Student: The surface this minibinder covers is a largely helical patch, bordered by loops, on an archaeal Roadblock/LAMTOR2 domain-containing protein.

The target's sequence is MSELSAIRIALDELRKTEHVLDAALVSRGGMFIMGGTPKEVHRETFAAMSAIIFGAAETTSSELREHLVKVRVELAEQIVFLIGVGPKHLIAIITDLEADEEMIVQKSKGLIPKVELML

The binder's 72 residues start as SLEGLSKDELFEHLERNARDAARRYGISERLLQNVIRGLRAFLRAADPRDAARLAEGLAVAVTDFFRRNAGQ

Backbone model:
């Protein structure tokens, strides 16, 4: 099947993972590409702010002469993970507080080859 | 420099900063409006004791984001 279908399938698997509320593929320029966000979230605003947060974290990492692994935004009842998936994209994953972080990171990294081929 | 400002005053500062940066770097009105909406939500949720310091950091982050995405 097409590589866009492969990306969508992988995102849907993330969105079905236990404790995952939603997941979105976002450009580093702040565009919502595909996936979803919770109903009360304005997805375009979420994408823009996620890209800003991720870029600031990359700047901090560069100043420390390190490579950014992930950004973890802990909220009162949710966690937002921001993970780079290639040079032009990131994935934003929204979870409850009980999510398996290692599994989420592993599944997110599986997107990298698919995103780099198609986007 | 932003210490002592209310959340409304902090938001007005952040909005002015974002609009100035968007003009400077040729950022689309749609992207600008989404950023402004996010900044409003941020300040609404922020602890008042931290809001001014966080707003200063956000102003820098937004300006850098627009610079990196010039022409969008």

How do the two meet?

Tutor: Through the binder's second and third helices. From the second, R30 forms a salt bridge with target E44, N34 lies against E44 and T45, V35 against I52, and R37 against H42 and T45. From the third, F65 rests on target G29, A51 and I52. All structures and outcomes here are computed, not measured, with each design judged at its predicted interface. Every step mutates the best binder so far, the template, and is compared with it.

Student: We begin with N34V+V62I. N34 hydrogen-bonds to target T45, including its backbone, while V62 grazes I52. What happens?

Tutor: The pair is disfavored by the calculation, and the binder has no reliable placement. Valine cannot make the side-chain hydrogen bonds and isoleucine adds bulk, but either mutation could be responsible.

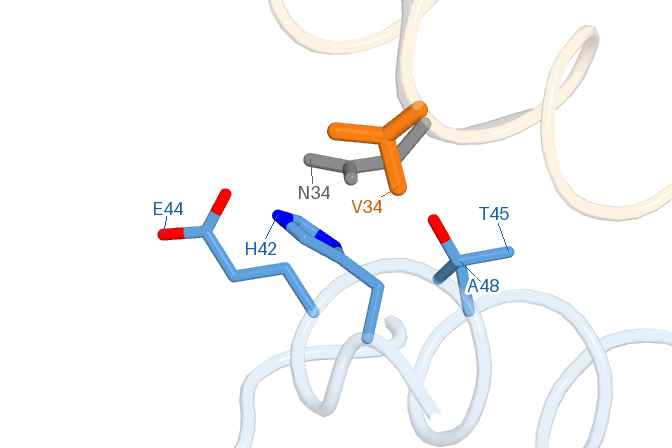
N34V near target H42, E44, T45 and A48, with the old side chain in gray, the new one in orange and target residues in blue. Throughout, dashed lines are the polar contacts of just the one model drawn; some don't hold up in repeat predictions, and the text doesn't count them.

Student: What about N34G alone, at that same contact with target E44 and T45?

Tutor: The calculation disfavors it, leaving the binding position uncertain. Glycine offers no side chain for packing or hydrogen bonding, and it tends to loosen helices, so either effect may contribute.

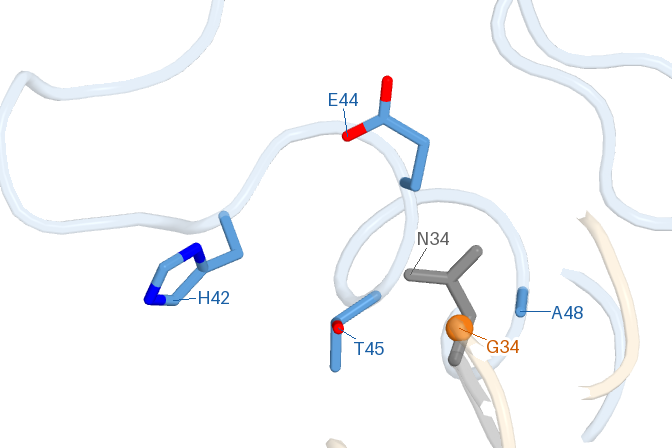
N34G with target H42, E44, T45 and A48.

Student: And N34D+V62L, changing the residues that touch target E44 and T45, and I52, respectively?

Tutor: Disfavored, with no trustworthy model of the complex. Aspartate would put a negative charge near the target's acidic E44, a plausible penalty, though the leucine's share is unknown.

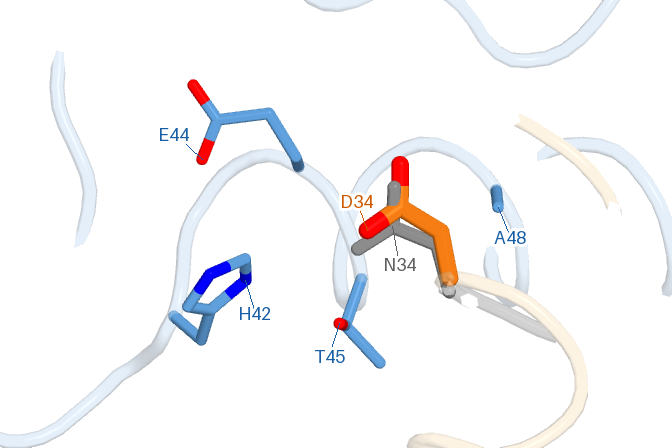
N34D beside target H42, E44, T45 and A48.

Student: V35 packs against target I52. How does V35T fare?

Tutor: The calculation has no real preference, so the template stays. T35 lightly touches target A48, M49 and I52, and the binder's N34 loses its hydrogen bond to the T45 backbone. Threonine is shaped much like valine, which may explain why it is tolerated.

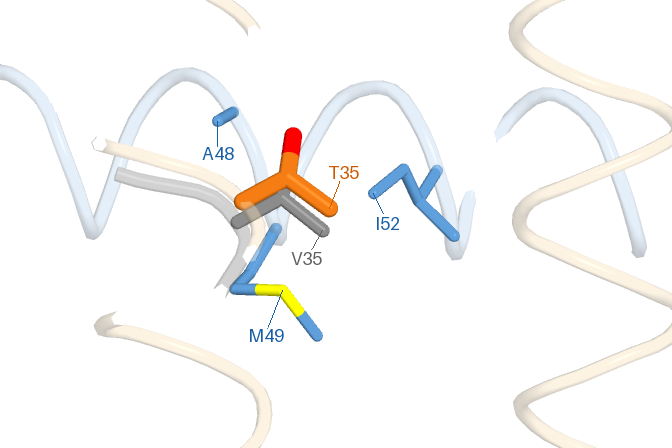
V35T facing target A48, M49 and I52.

Student: Next is L39I+F65I. L39 brushes target M49, and F65 covers G29, A51 and I52.

Tutor: This combination is disfavored and yields no dependable pose. Both replacements branch close to the backbone, which helices accommodate less readily, but this step cannot separate their effects.

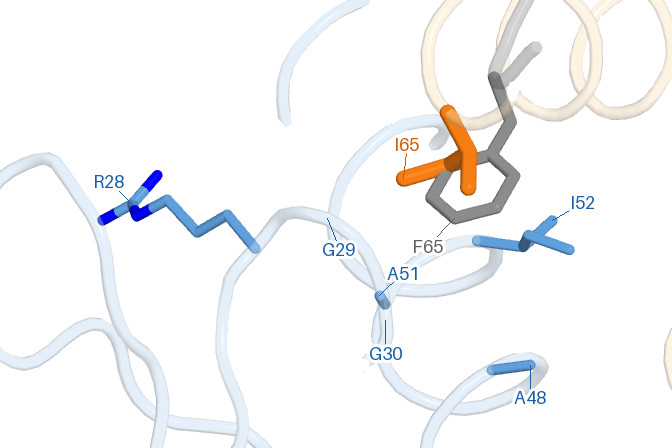
F65I near target G29, A51 and I52.

Student: Then what does F65I do by itself, over target G29, A51 and I52?

Tutor: It too is disfavored by the calculation, and the docking is uncertain. Glycine and alanine leave a shallow surface on the target, which a broad, flat ring probably covers better than a shorter aliphatic side chain.

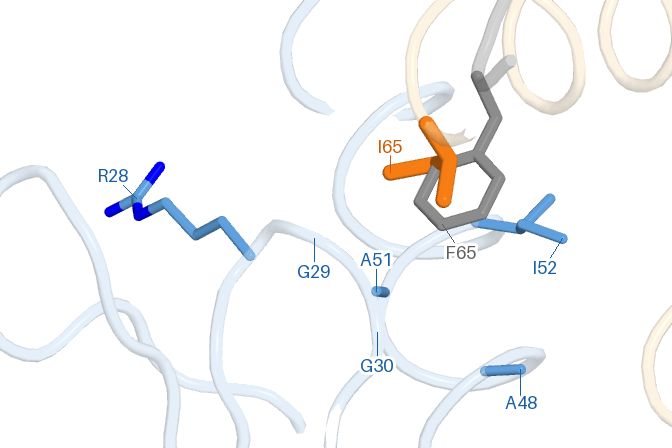
F65I with target G29, A48, A51 and I52.

Student: G38 makes slight contact with target T45 and M49. What comes of G38M?

Tutor: The calculation disfavors methionine here and finds no convincing arrangement. The binder's helix may pass so close to the target that a long side chain has nowhere to go.

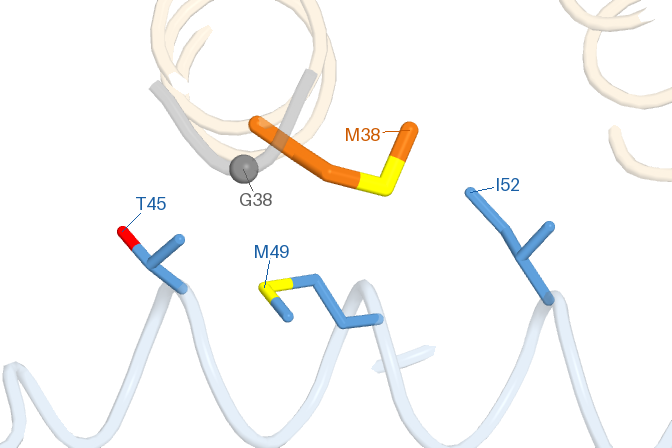
G38M opposite target T45, M49 and I52.

Student: Consider L31H+L39N. L31 grazes target G29 and A48, and L39 grazes M49.

Tutor: They are disfavored together, with no reliable pose. Two nonpolar side chains become polar next to mostly nonpolar target residues. Burying polar groups without partners is costly, though neither mutation can be singled out.

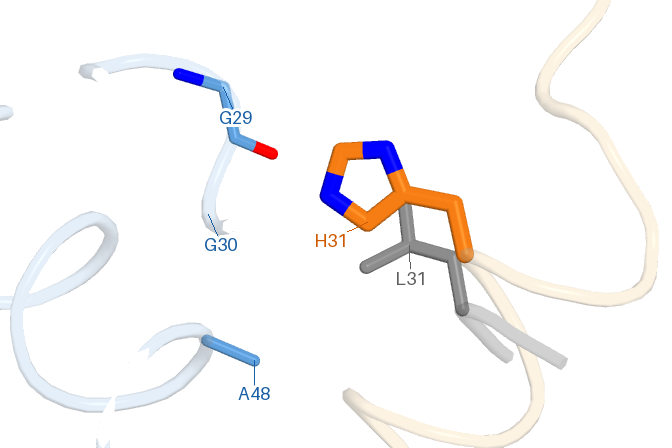
L31H near target G29, G30 and A48.

Student: How about R37H+F65L? R37 lies on target H42 and T45, and F65 on G29, A51 and I52.

Tutor: The calculation disfavors the pair, and the binder's placement is unresolved. Histidine lacks arginine's reach, and leucine lacks the aromatic face. That fits the F65I result, but R37H may also contribute.

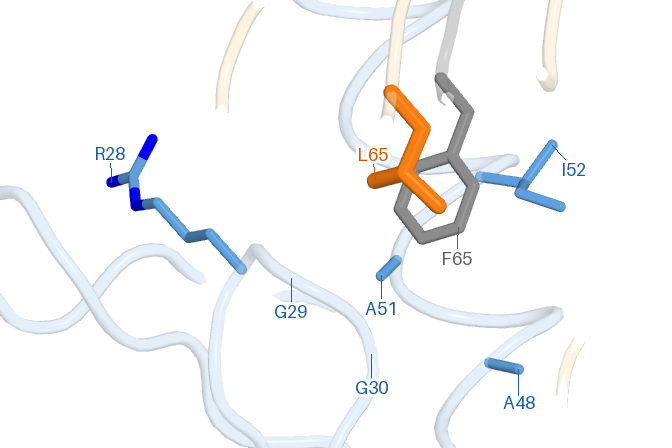
F65L over target G29, A51 and I52.

Student: Now L31Y+A61M. L31 lightly touches target G29 and A48, and A61 does the same with I52 and A56.

Tutor: This step is disfavored, again without a credible complex. Both side chains grow, so crowding at one or both sites is a reasonable guess.

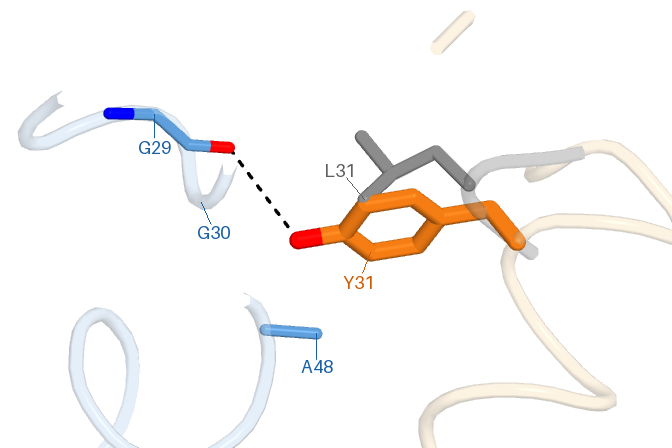
L31Y beside target G29, G30 and A48.

Student: G57, in the binder's third helix, has no consistent target contact. What does G57F do?

Tutor: It is favored by the calculation and becomes the template. F57 packs against target A56, and the binder's F42 gains a contact with I53. The ring appears to extend the nonpolar interface into available space, and replacing glycine may also steady the helix.

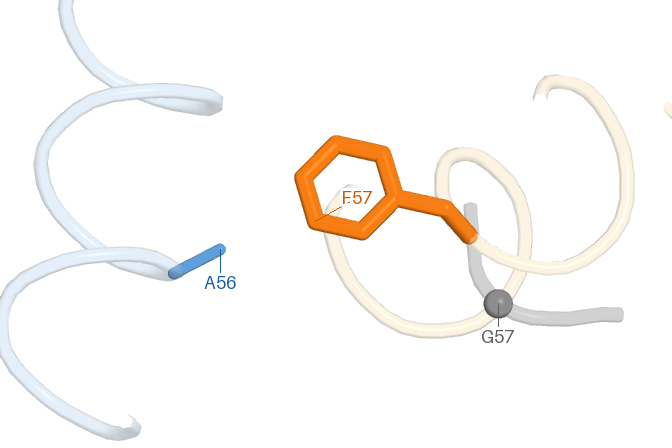
G57F with target A56.

Student: With F57 now resting on target A56, what about F57Q?

Tutor: The calculation disfavors it, so phenylalanine stays. Q57 keeps no lasting contact with the target. Glutamine suits helices well, which suggests that the ring's advantage comes from nonpolar packing and goes beyond simply replacing glycine.

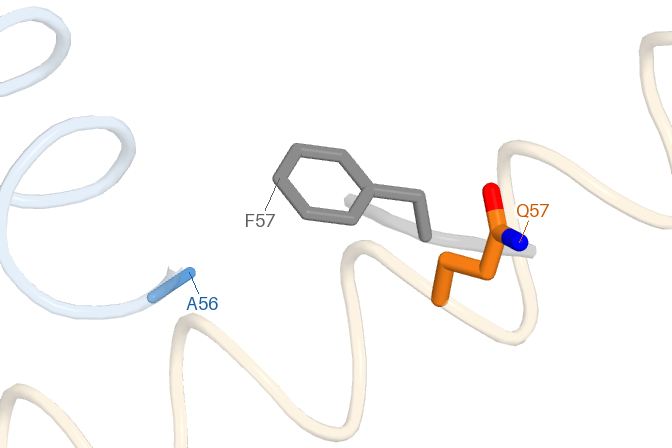
F57Q near target A56.

Student: Next comes G38W+R68Y. G38 skims target T45 and M49, while R68 skims G55, A56 and T59.

Tutor: These are strongly disfavored, and no pose can be trusted. Tryptophan may overfill the tight spot suggested by G38M, although the tyrosine could account for part of the decline.

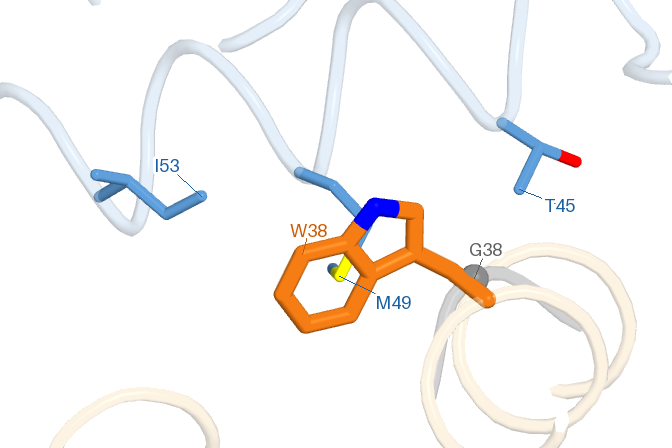
G38W facing target T45, M49 and I53.

Student: In this template, L31 only just reaches target A48. How does L31A come out?

Tutor: Disfavored by the calculation. A31 has no steady target contact, and the binder's N34 loses a hydrogen bond to E44, although F57 picks up I53. Leucine may help seat the helix more than its light contact implies.

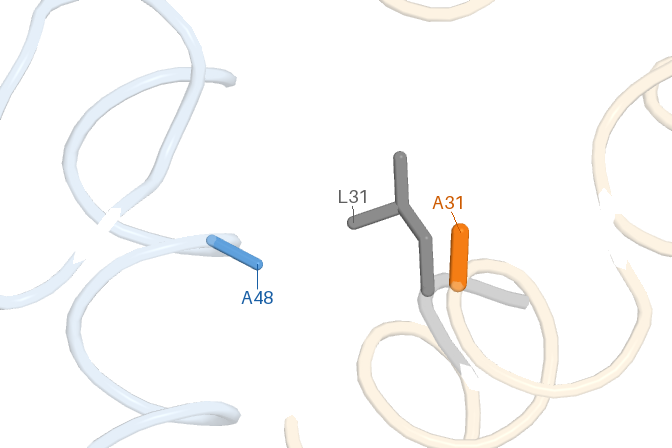
L31A with target A48.

Student: And L31T+F57G, where L31 grazes target A48 and F57 packs on A56?

Tutor: The calculation disfavors this by a wide margin and gives no reliable placement. It removes the helpful ring and shortens a side chain at a position already sensitive to trimming, so the two losses may add up.

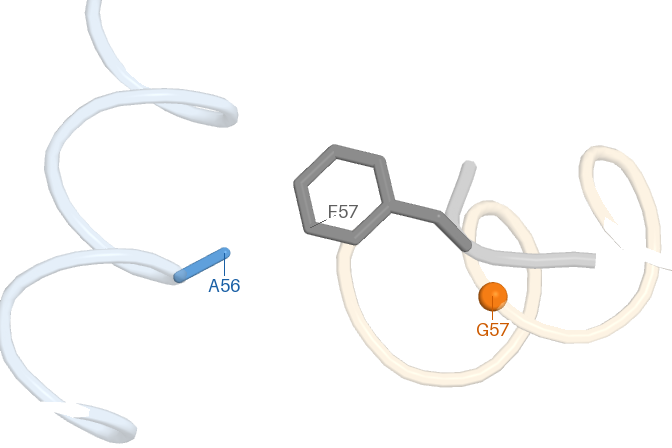
F57G beside target A56.

Student: What about A41Q+D47R? A41 is in the binder's second helix and D47 in the following loop, and neither consistently touches the target.

Tutor: The pair is favored, and both mutations enter the template. Q41 brushes target T45, while R47 has no steady contact at this stage, so the contacts explain little. Swapping a negative charge for a positive one might suit nearby acidic target residues, but neither mutation can take the credit alone.

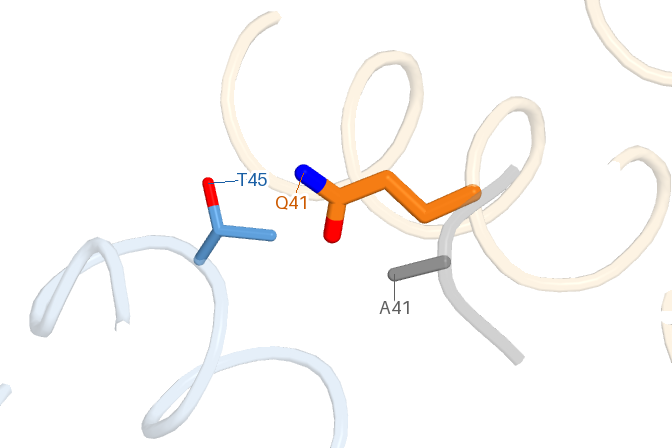
A41Q near target T45.

Student: N34 now packs against target E44 and T45 and hydrogen-bonds to both. What happens with N34L?

Tutor: The calculation strongly favors it, making this the template. L34 packs against target E44, giving up the hydrogen bonds. Elsewhere, the binder's L39 settles on M49, and its A45 packs against L75 and forms a backbone-to-backbone hydrogen bond with A76. Leucine may let the whole helix seat better. It favors helices more than glycine, valine or aspartate does, and it offers nonpolar bulk without a charge. Those other replacements were tried on an earlier template, however, and two had companion mutations.

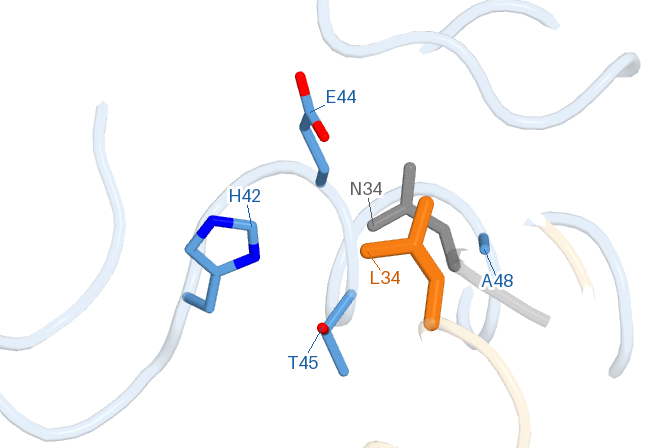
N34L with target H42, E44, T45 and A48.

Student: Which design is best overall?

Tutor: The one carrying N34L+A41Q+D47R+G57F. The calculation favors it far above the start and models its interface with confidence. In that model, the binder's R47 forms a salt bridge with target E74 and packs against A76.

Its sequence is SLEGLSKDELFEHLERNARDAARRYGISERLLQLVIRGLRQFLRAARPRDAARLAEFLAVAVTDFFRRNAGQ

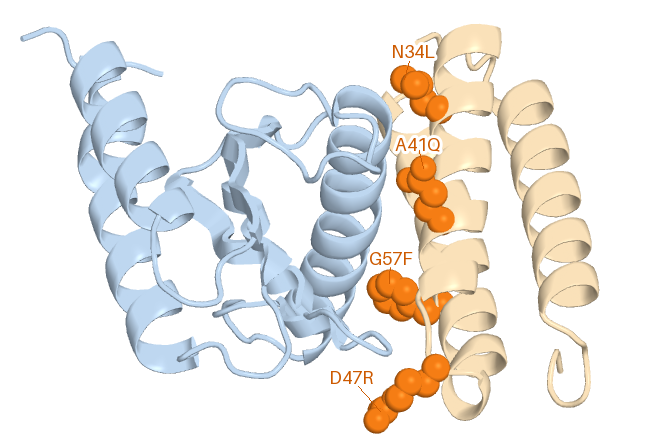
The whole final complex, with the target in pale blue, the binder in pale orange and the side chains that differ from the start as orange spheres.

Student: So what does this target want from a binder?

Tutor: The predictions favor broad nonpolar coverage of the target helix bearing M49, A51, I52, I53 and A56. The binder's V35, A61, V62 and F65 gather around I52, while L39, F42, F57 and L58 cover M49 and I53. Aromatic rings are preferred at binder positions 57 and 65, and leucine at 34 and 31. Position 35 tolerates threonine.

Around that center, the best model has binder arginines pairing with target side chains: R30 with E44, R37 with H42 and R47 with E74. The binder's A45 adds a backbone hydrogen bond to target A76. These contacts are modelled, but their individual value is untested.

The predictions argue against bulk at binder position 38, glycine at 34, trimming L31, and replacing either ring with the smaller or polar side chains tried. They also favor giving up a hydrogen bond when a helix-friendly, nonpolar residue brings better packing across the interface, as leucine appears to do at 34.